# Shaping an antibody Fv against a TorD chaperone

An arginine set between two aspartates on a target helix lay at the centre of this site, within reach of both antibody domains. The target was the Luteococcus chaperone protein TorD, a putative oxidoreductase component of anaerobic dehydrogenases. All structures were modelled, and the effect of each change on binding was computed rather than measured.

Target sequence: MSVETDEEGMARSAAALRVLSTFVSAPAKAEVLDRIRSAEWLEGWPMERTEVCRAGLDLWARSAEVGEDADAVAADHARLVGGPGRVAVHPYESVHRSVEGLLFDEQTLEVRAAYAEFGLAAPHLNRAPDDHLSLELEFVAKLSERWLDATTDQERMRLASGRERFLAEHLLQWGPNFFDALGRDAGTHFHHGLALLGVDTLVQLGAGAQP

Starting Fv: VH: DVQLQESGPSLVKPSQTLSLTCSVTGDSVEAMYWSWIRKFPGNRLEYMGYVSLLGKPYYNPSLKSRISITRDTSKNQYYLDLNSVTTEDTATYYCANPNDDYWGQGTLVTVSA VL: DIVLTQSPATLSVTPGNSVSLSCRASQSVSDRLHWYQQKSHESPRLLIKFATMRESGIPSRFSGSGSGTDFTLSINSVETEDFGMYFCQQDLDYVGTFGGGTKLEIK

Numbering runs sequentially along each chain. Residues marked VH or VL belong to the antibody.

In the starting model, the central arginine, target Arg184, lay against VH Tyr33 and Tyr50, while CDR-H2 met target Asn177 and Asp180. This design was the first running best.

## Design 1

VH Asp27→Thr + Leu53→Asn altered a residue that grazed target Ala55 and another that packed against target Asp180 and Leu196. The pair was predicted to destabilize the complex. VH Thr27 made no lasting contact, and Asn53 kept the backbone hydrogen bond to target Asp180 but lost the packing. A polar amide probably suited this greasy patch poorly, although neither change was tested alone.

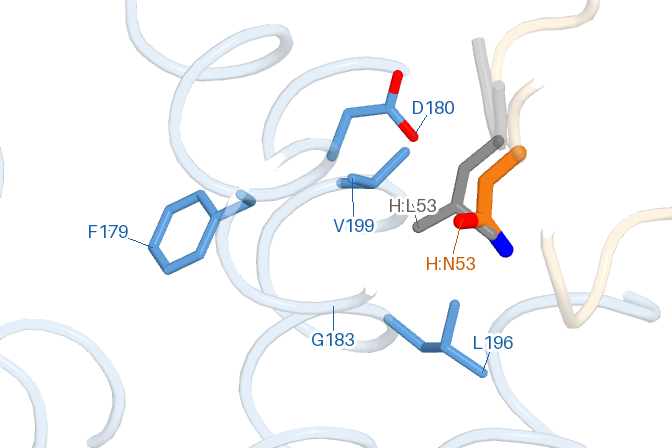
VH Leu53→Asn near target Asp180 and Leu196, with the old side chain gray, the new one orange and target residues blue. In every panel, a dashed line is a polar contact in that particular model; the text follows the consensus of the predictions, so the two can differ.

## Design 2

VH Asn99→Thr replaced a CDR-H3 residue that hydrogen-bonded to the backbone of target Arg184. Computed binding held about level. The threonine made no stable contact, but VL Tyr94 now packed on that arginine, perhaps offsetting the loss. The starting design remained the running best.

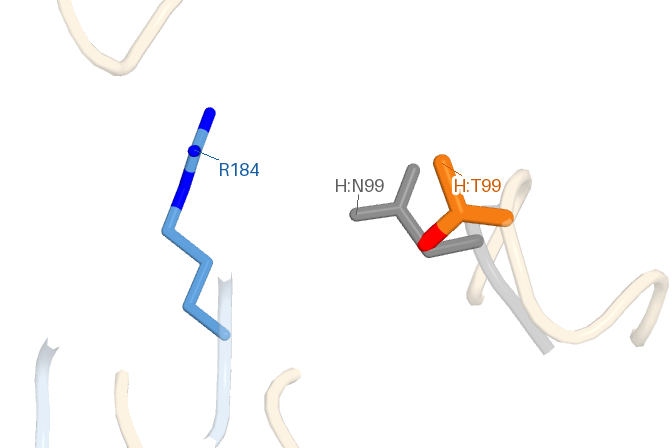
VH Asn99→Thr beside target Arg184.

## Design 3

VL Ser28→Asp + Leu92→Asp changed a serine with no regular target contact and a leucine that brushed target Arg86. Predicted affinity increased, and both changes were carried forward. VL Asp92 formed a salt bridge with this loop arginine, and Asp28 came just within its reach. Negative charge near the guanidinium group was the likely benefit, though the contribution of each aspartate was unresolved.

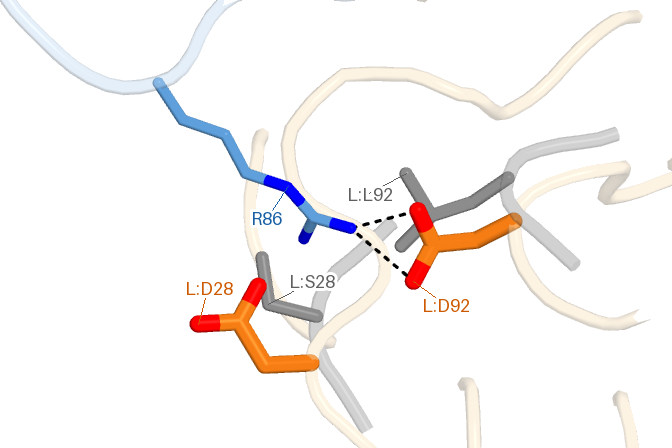
VL Ser28→Asp + Leu92→Asp around target Arg86.

## Design 4

VH Leu54→Trp enlarged a CDR-H2 side chain that rested on target Pro176, Asn177 and Asp180. The design ranked far worse. No reliable bound arrangement emerged, so there were no new contacts to read. The rigid indole may have been too large for the space against the helix.

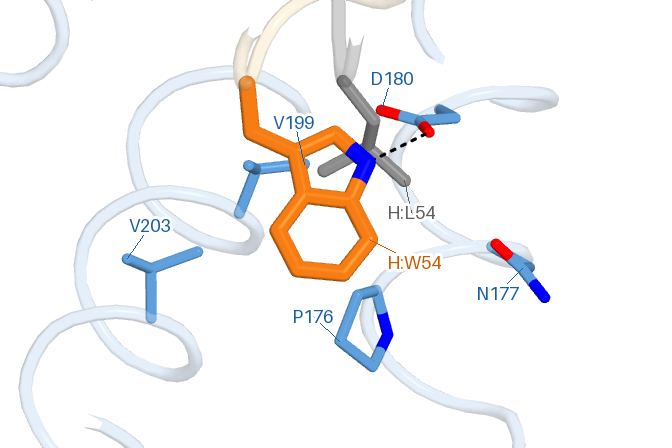
VH Leu54→Trp with target Pro176, Asn177 and Asp180.

## Design 5

VH Pro98→Leu + Asn99→Thr replaced a proline without persistent target contact and the asparagine bonded to the backbone of target Arg184. Computed binding went up, making this the running best.

VH Leu98 stayed off the target, while Thr99 packed on target His192. VH Tyr33 gained packing on target Asp180 and Gly183 and a hydrogen bond to the Asp180 backbone, although VH Tyr50 lost its hydrogen bond to target Arg184. Since the threonine alone had been neutral in Design 2, removing the proline may have let CDR-H3 settle differently, possibly with the threonine's help.

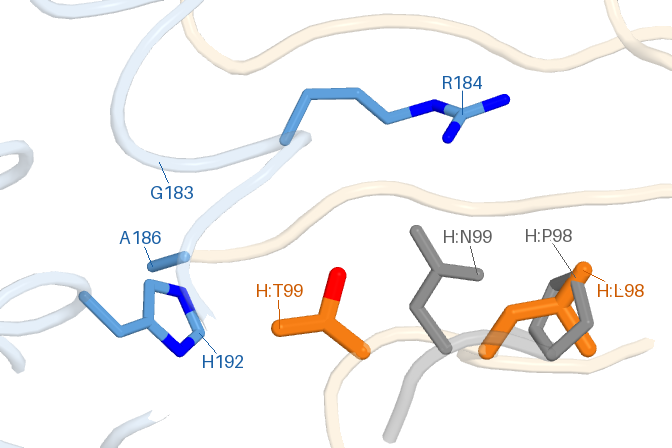
VH Pro98→Leu + Asn99→Thr near target Gly183, Arg184 and His192.

## Design 6

VL Arg32→Leu removed a CDR-L1 charge that formed a salt bridge with target Asp185 but also lay close to the like charge of target Arg184. The change was computed to be unfavorable. The leucine only skimmed target Arg79 and Arg86. The lost salt bridge had apparently been worth more than any relief from repulsion.

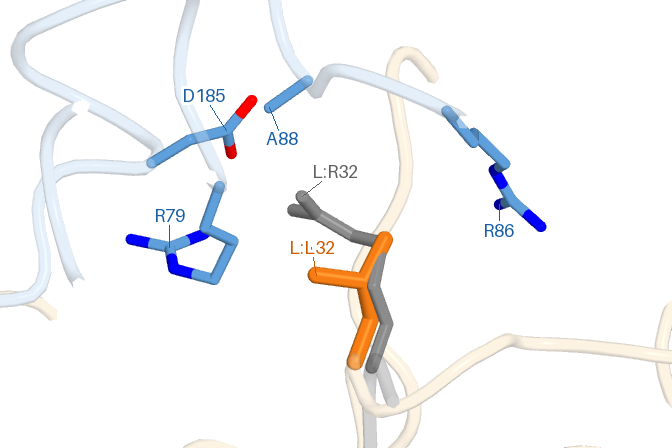
VL Arg32→Leu among target Arg79, Arg86 and Asp185.

## Design 7

VH Trp34→Ser shrank a CDR-H1 residue that had no sustained contact with the target. It was predicted to stabilize the complex and joined the running best. The serine made no contact either, and VH Thr99 lost its packing on target His192, so the contacts did not explain the gain. An indirect effect on neighboring VH Tyr33 was conceivable.

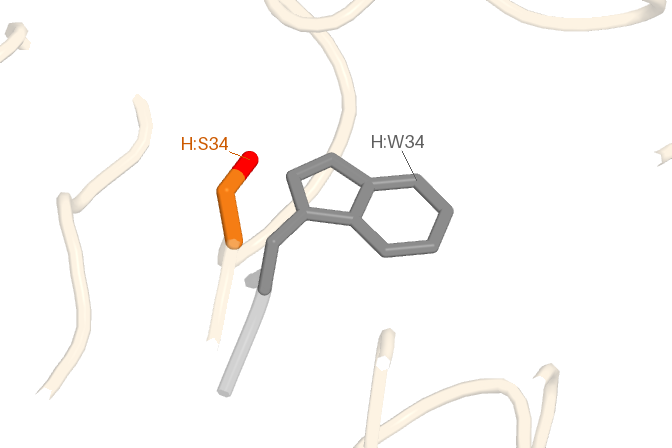
VH Trp34→Ser, with no target residue near enough to be drawn.

## Design 8

VH Leu53→Ile + VL Asp91→Pro changed the leucine lying on target Asp180 and Leu196 and an aspartate at the fringe of target Arg184. Predicted affinity was essentially unchanged, and the pair was set aside. VH Ile53 kept the backbone hydrogen bond and packed on target Val52 and Leu196, as expected of another aliphatic side chain. VL Pro91 remained peripheral. VH Leu54 reached target Val199, but VL Asp92 lost its salt bridge, so gains and losses may have cancelled.

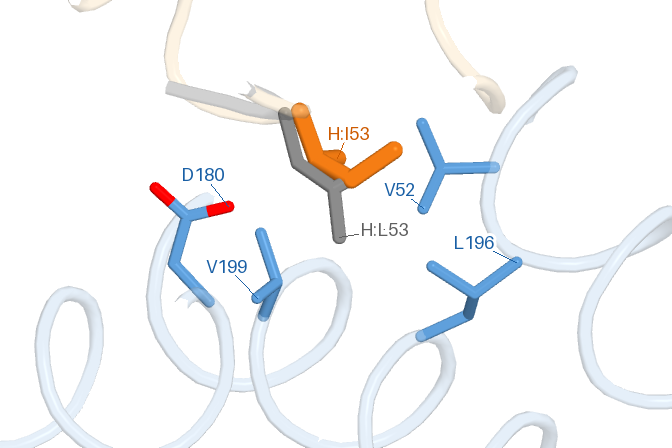
VH Leu53→Ile near target Val52, Asp180 and Leu196.

## Design 9

VH Ser28→Tyr + VL Val95→Ser replaced a serine packed against target Glu51 and a valine in slight contact with target Arg184. The design ranked about level with the running best and was not kept. VH Tyr28 lay on the same glutamate, while VL Ser95 had no steady partner. The ring apparently found little extra surface to cover.

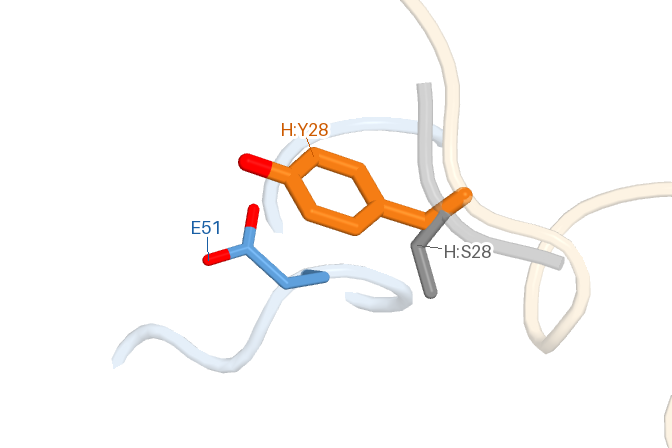
VH Ser28→Tyr beside target Glu51.

## Design 10

VH Ala31→Trp + Leu54→Arg altered the alanine against target Val52 and the leucine against target Pro176, Asn177 and Asp180. Computed binding fell sharply, and the changes were dropped. The complex could not be modelled with confidence. Either larger side chain might have crowded the interface. Together with Design 4, this suggested limited room at VH position 54, even for an arginine that could in principle pair with target Asp180.

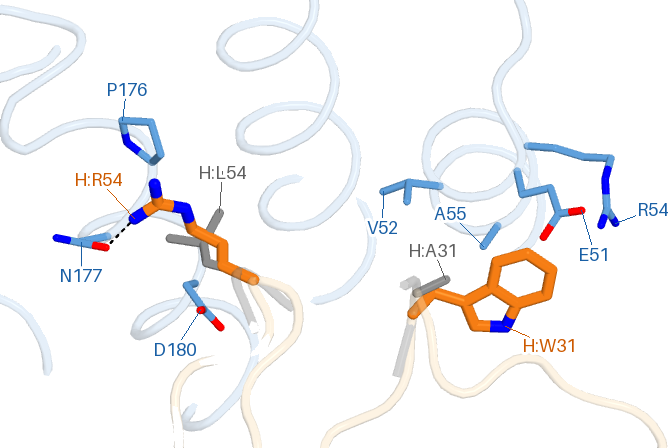
VH Ala31→Trp + Leu54→Arg with target Val52, Pro176, Asn177 and Asp180.

## Design 11

VL Asp91→Ser neutralized the CDR-L3 residue that grazed target Arg184. Predicted affinity stayed about the same, leaving the running best in place. The serine formed a backbone hydrogen bond with that arginine. VL Arg32 gained a hydrogen bond to the backbone of target Arg79 but approached target Arg86, and the repulsion may have offset the new bonds.

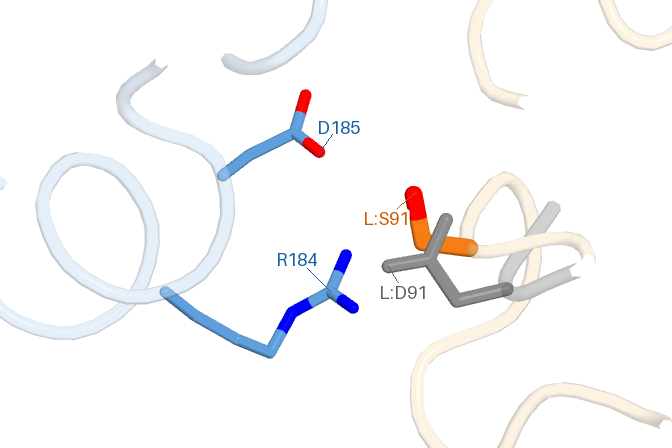
VL Asp91→Ser near target Arg184 and Asp185.

## Design 12

VH Ser28→Lys + VL Asp31→Glu lengthened the residues lying against target Glu51 and, more loosely, target Arg79. The pair was computed to be neutral and was not retained. Both new side chains kept the old contacts without forming salt bridges. Opposite charges that were merely nearby seemed to add little.

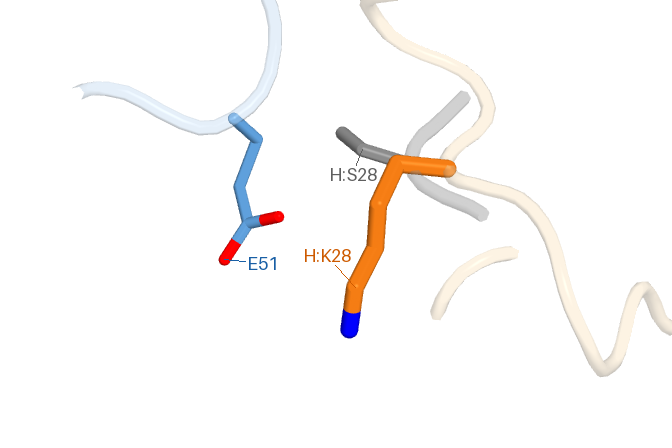
VH Ser28→Lys beside target Glu51.

## Design 13

VL Ser56→Tyr enlarged a CDR-L2 residue that packed on target Val66. Computed binding hardly moved, so the serine stayed. The tyrosine spread across target Val66, Glu68 and His189 and hydrogen-bonded to Glu68. At this edge of the site, the cost of displacing water from polar groups may have balanced the added contact.

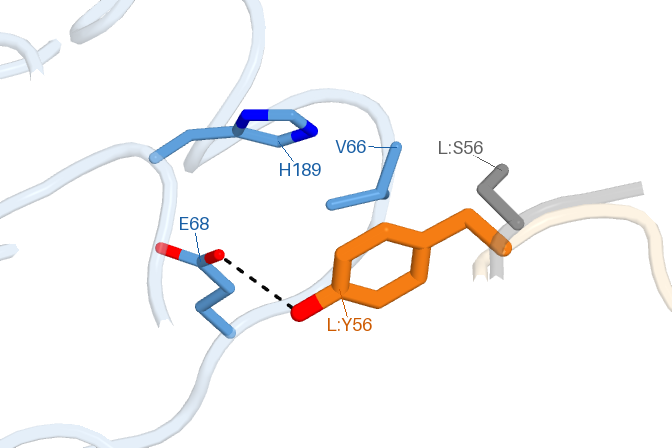
VL Ser56→Tyr with target Val66, Glu68 and His189.

## Design 14

VH Ser28→Thr + VL Asp31→Val changed the serine on target Glu51 and the aspartate at the margin of target Arg79. The design ranked alongside the running best without displacing it. VH Thr28 added a hydrogen bond to the glutamate, and VL Val31 remained marginal. As with the earlier variants, both positions appeared insensitive to side-chain chemistry.

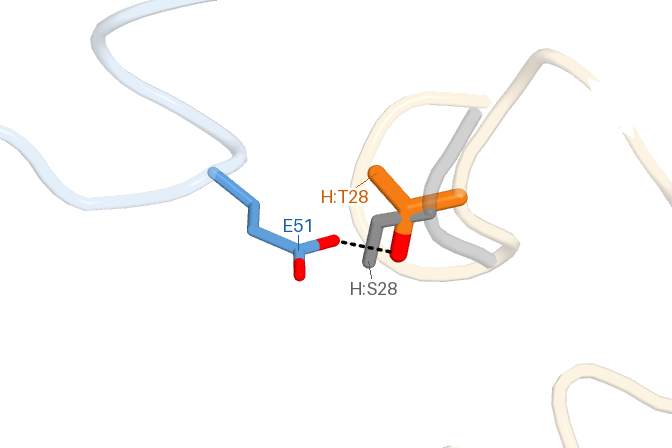
VH Ser28→Thr beside target Glu51.

## The overall best

Design 7 ranked far better than the start, and its interface was modelled with confidence. It carried VH Trp34→Ser + Pro98→Leu + Asn99→Thr and VL Ser28→Asp + Leu92→Asp.

Final Fv: VH: DVQLQESGPSLVKPSQTLSLTCSVTGDSVEAMYSSWIRKFPGNRLEYMGYVSLLGKPYYNPSLKSRISITRDTSKNQYYLDLNSVTTEDTATYYCANLTDDYWGQGTLVTVSA VL: DIVLTQSPATLSVTPGNSVSLSCRASQDVSDRLHWYQQKSHESPRLLIKFATMRESGIPSRFSGSGSGTDFTLSINSVETEDFGMYFCQQDDDYVGTFGGGTKLEIK

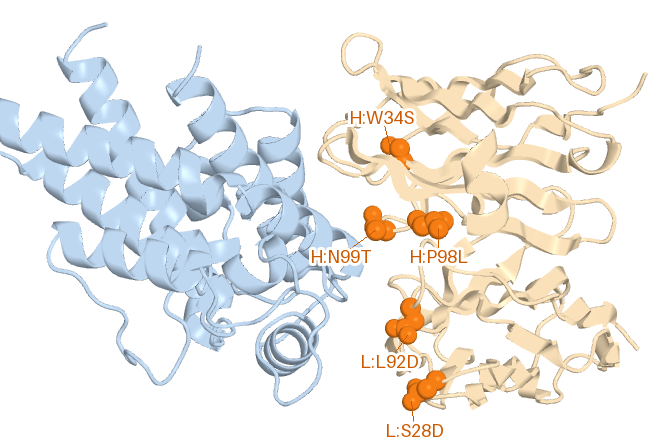
The final complex, with the target pale blue, the Fv pale orange and side chains that differ from the start as orange spheres.

## What the predictions favored

The modelled interface centred on the target helix spanning Pro176 to Asp185. Aromatic VH Tyr33 and Tyr50, joined by Thr99, packed on target Arg184, while polar VH Ser52 and Lys56 hydrogen-bonded to target Asp180 and Asn177. The predictions favored medium aliphatic side chains at VH 53 and 54, and designs with a polar residue at 53 or more bulk at 54 ranked worse. Small VH Ala31 was also the safer choice against target Val52.

In VL, the predictions favored Arg32 opposite target Asp185 and acidic residues near target Arg86, with Phe50 covering target Arg79, Ala186 and Gly187. Behind the contact surface, they favored VH Ser34 and, alongside Thr99, Leu98. Changes at VH 28 and VL 31, 56, 91 and 95 brought no clear predicted gain, even when they added a hydrogen bond.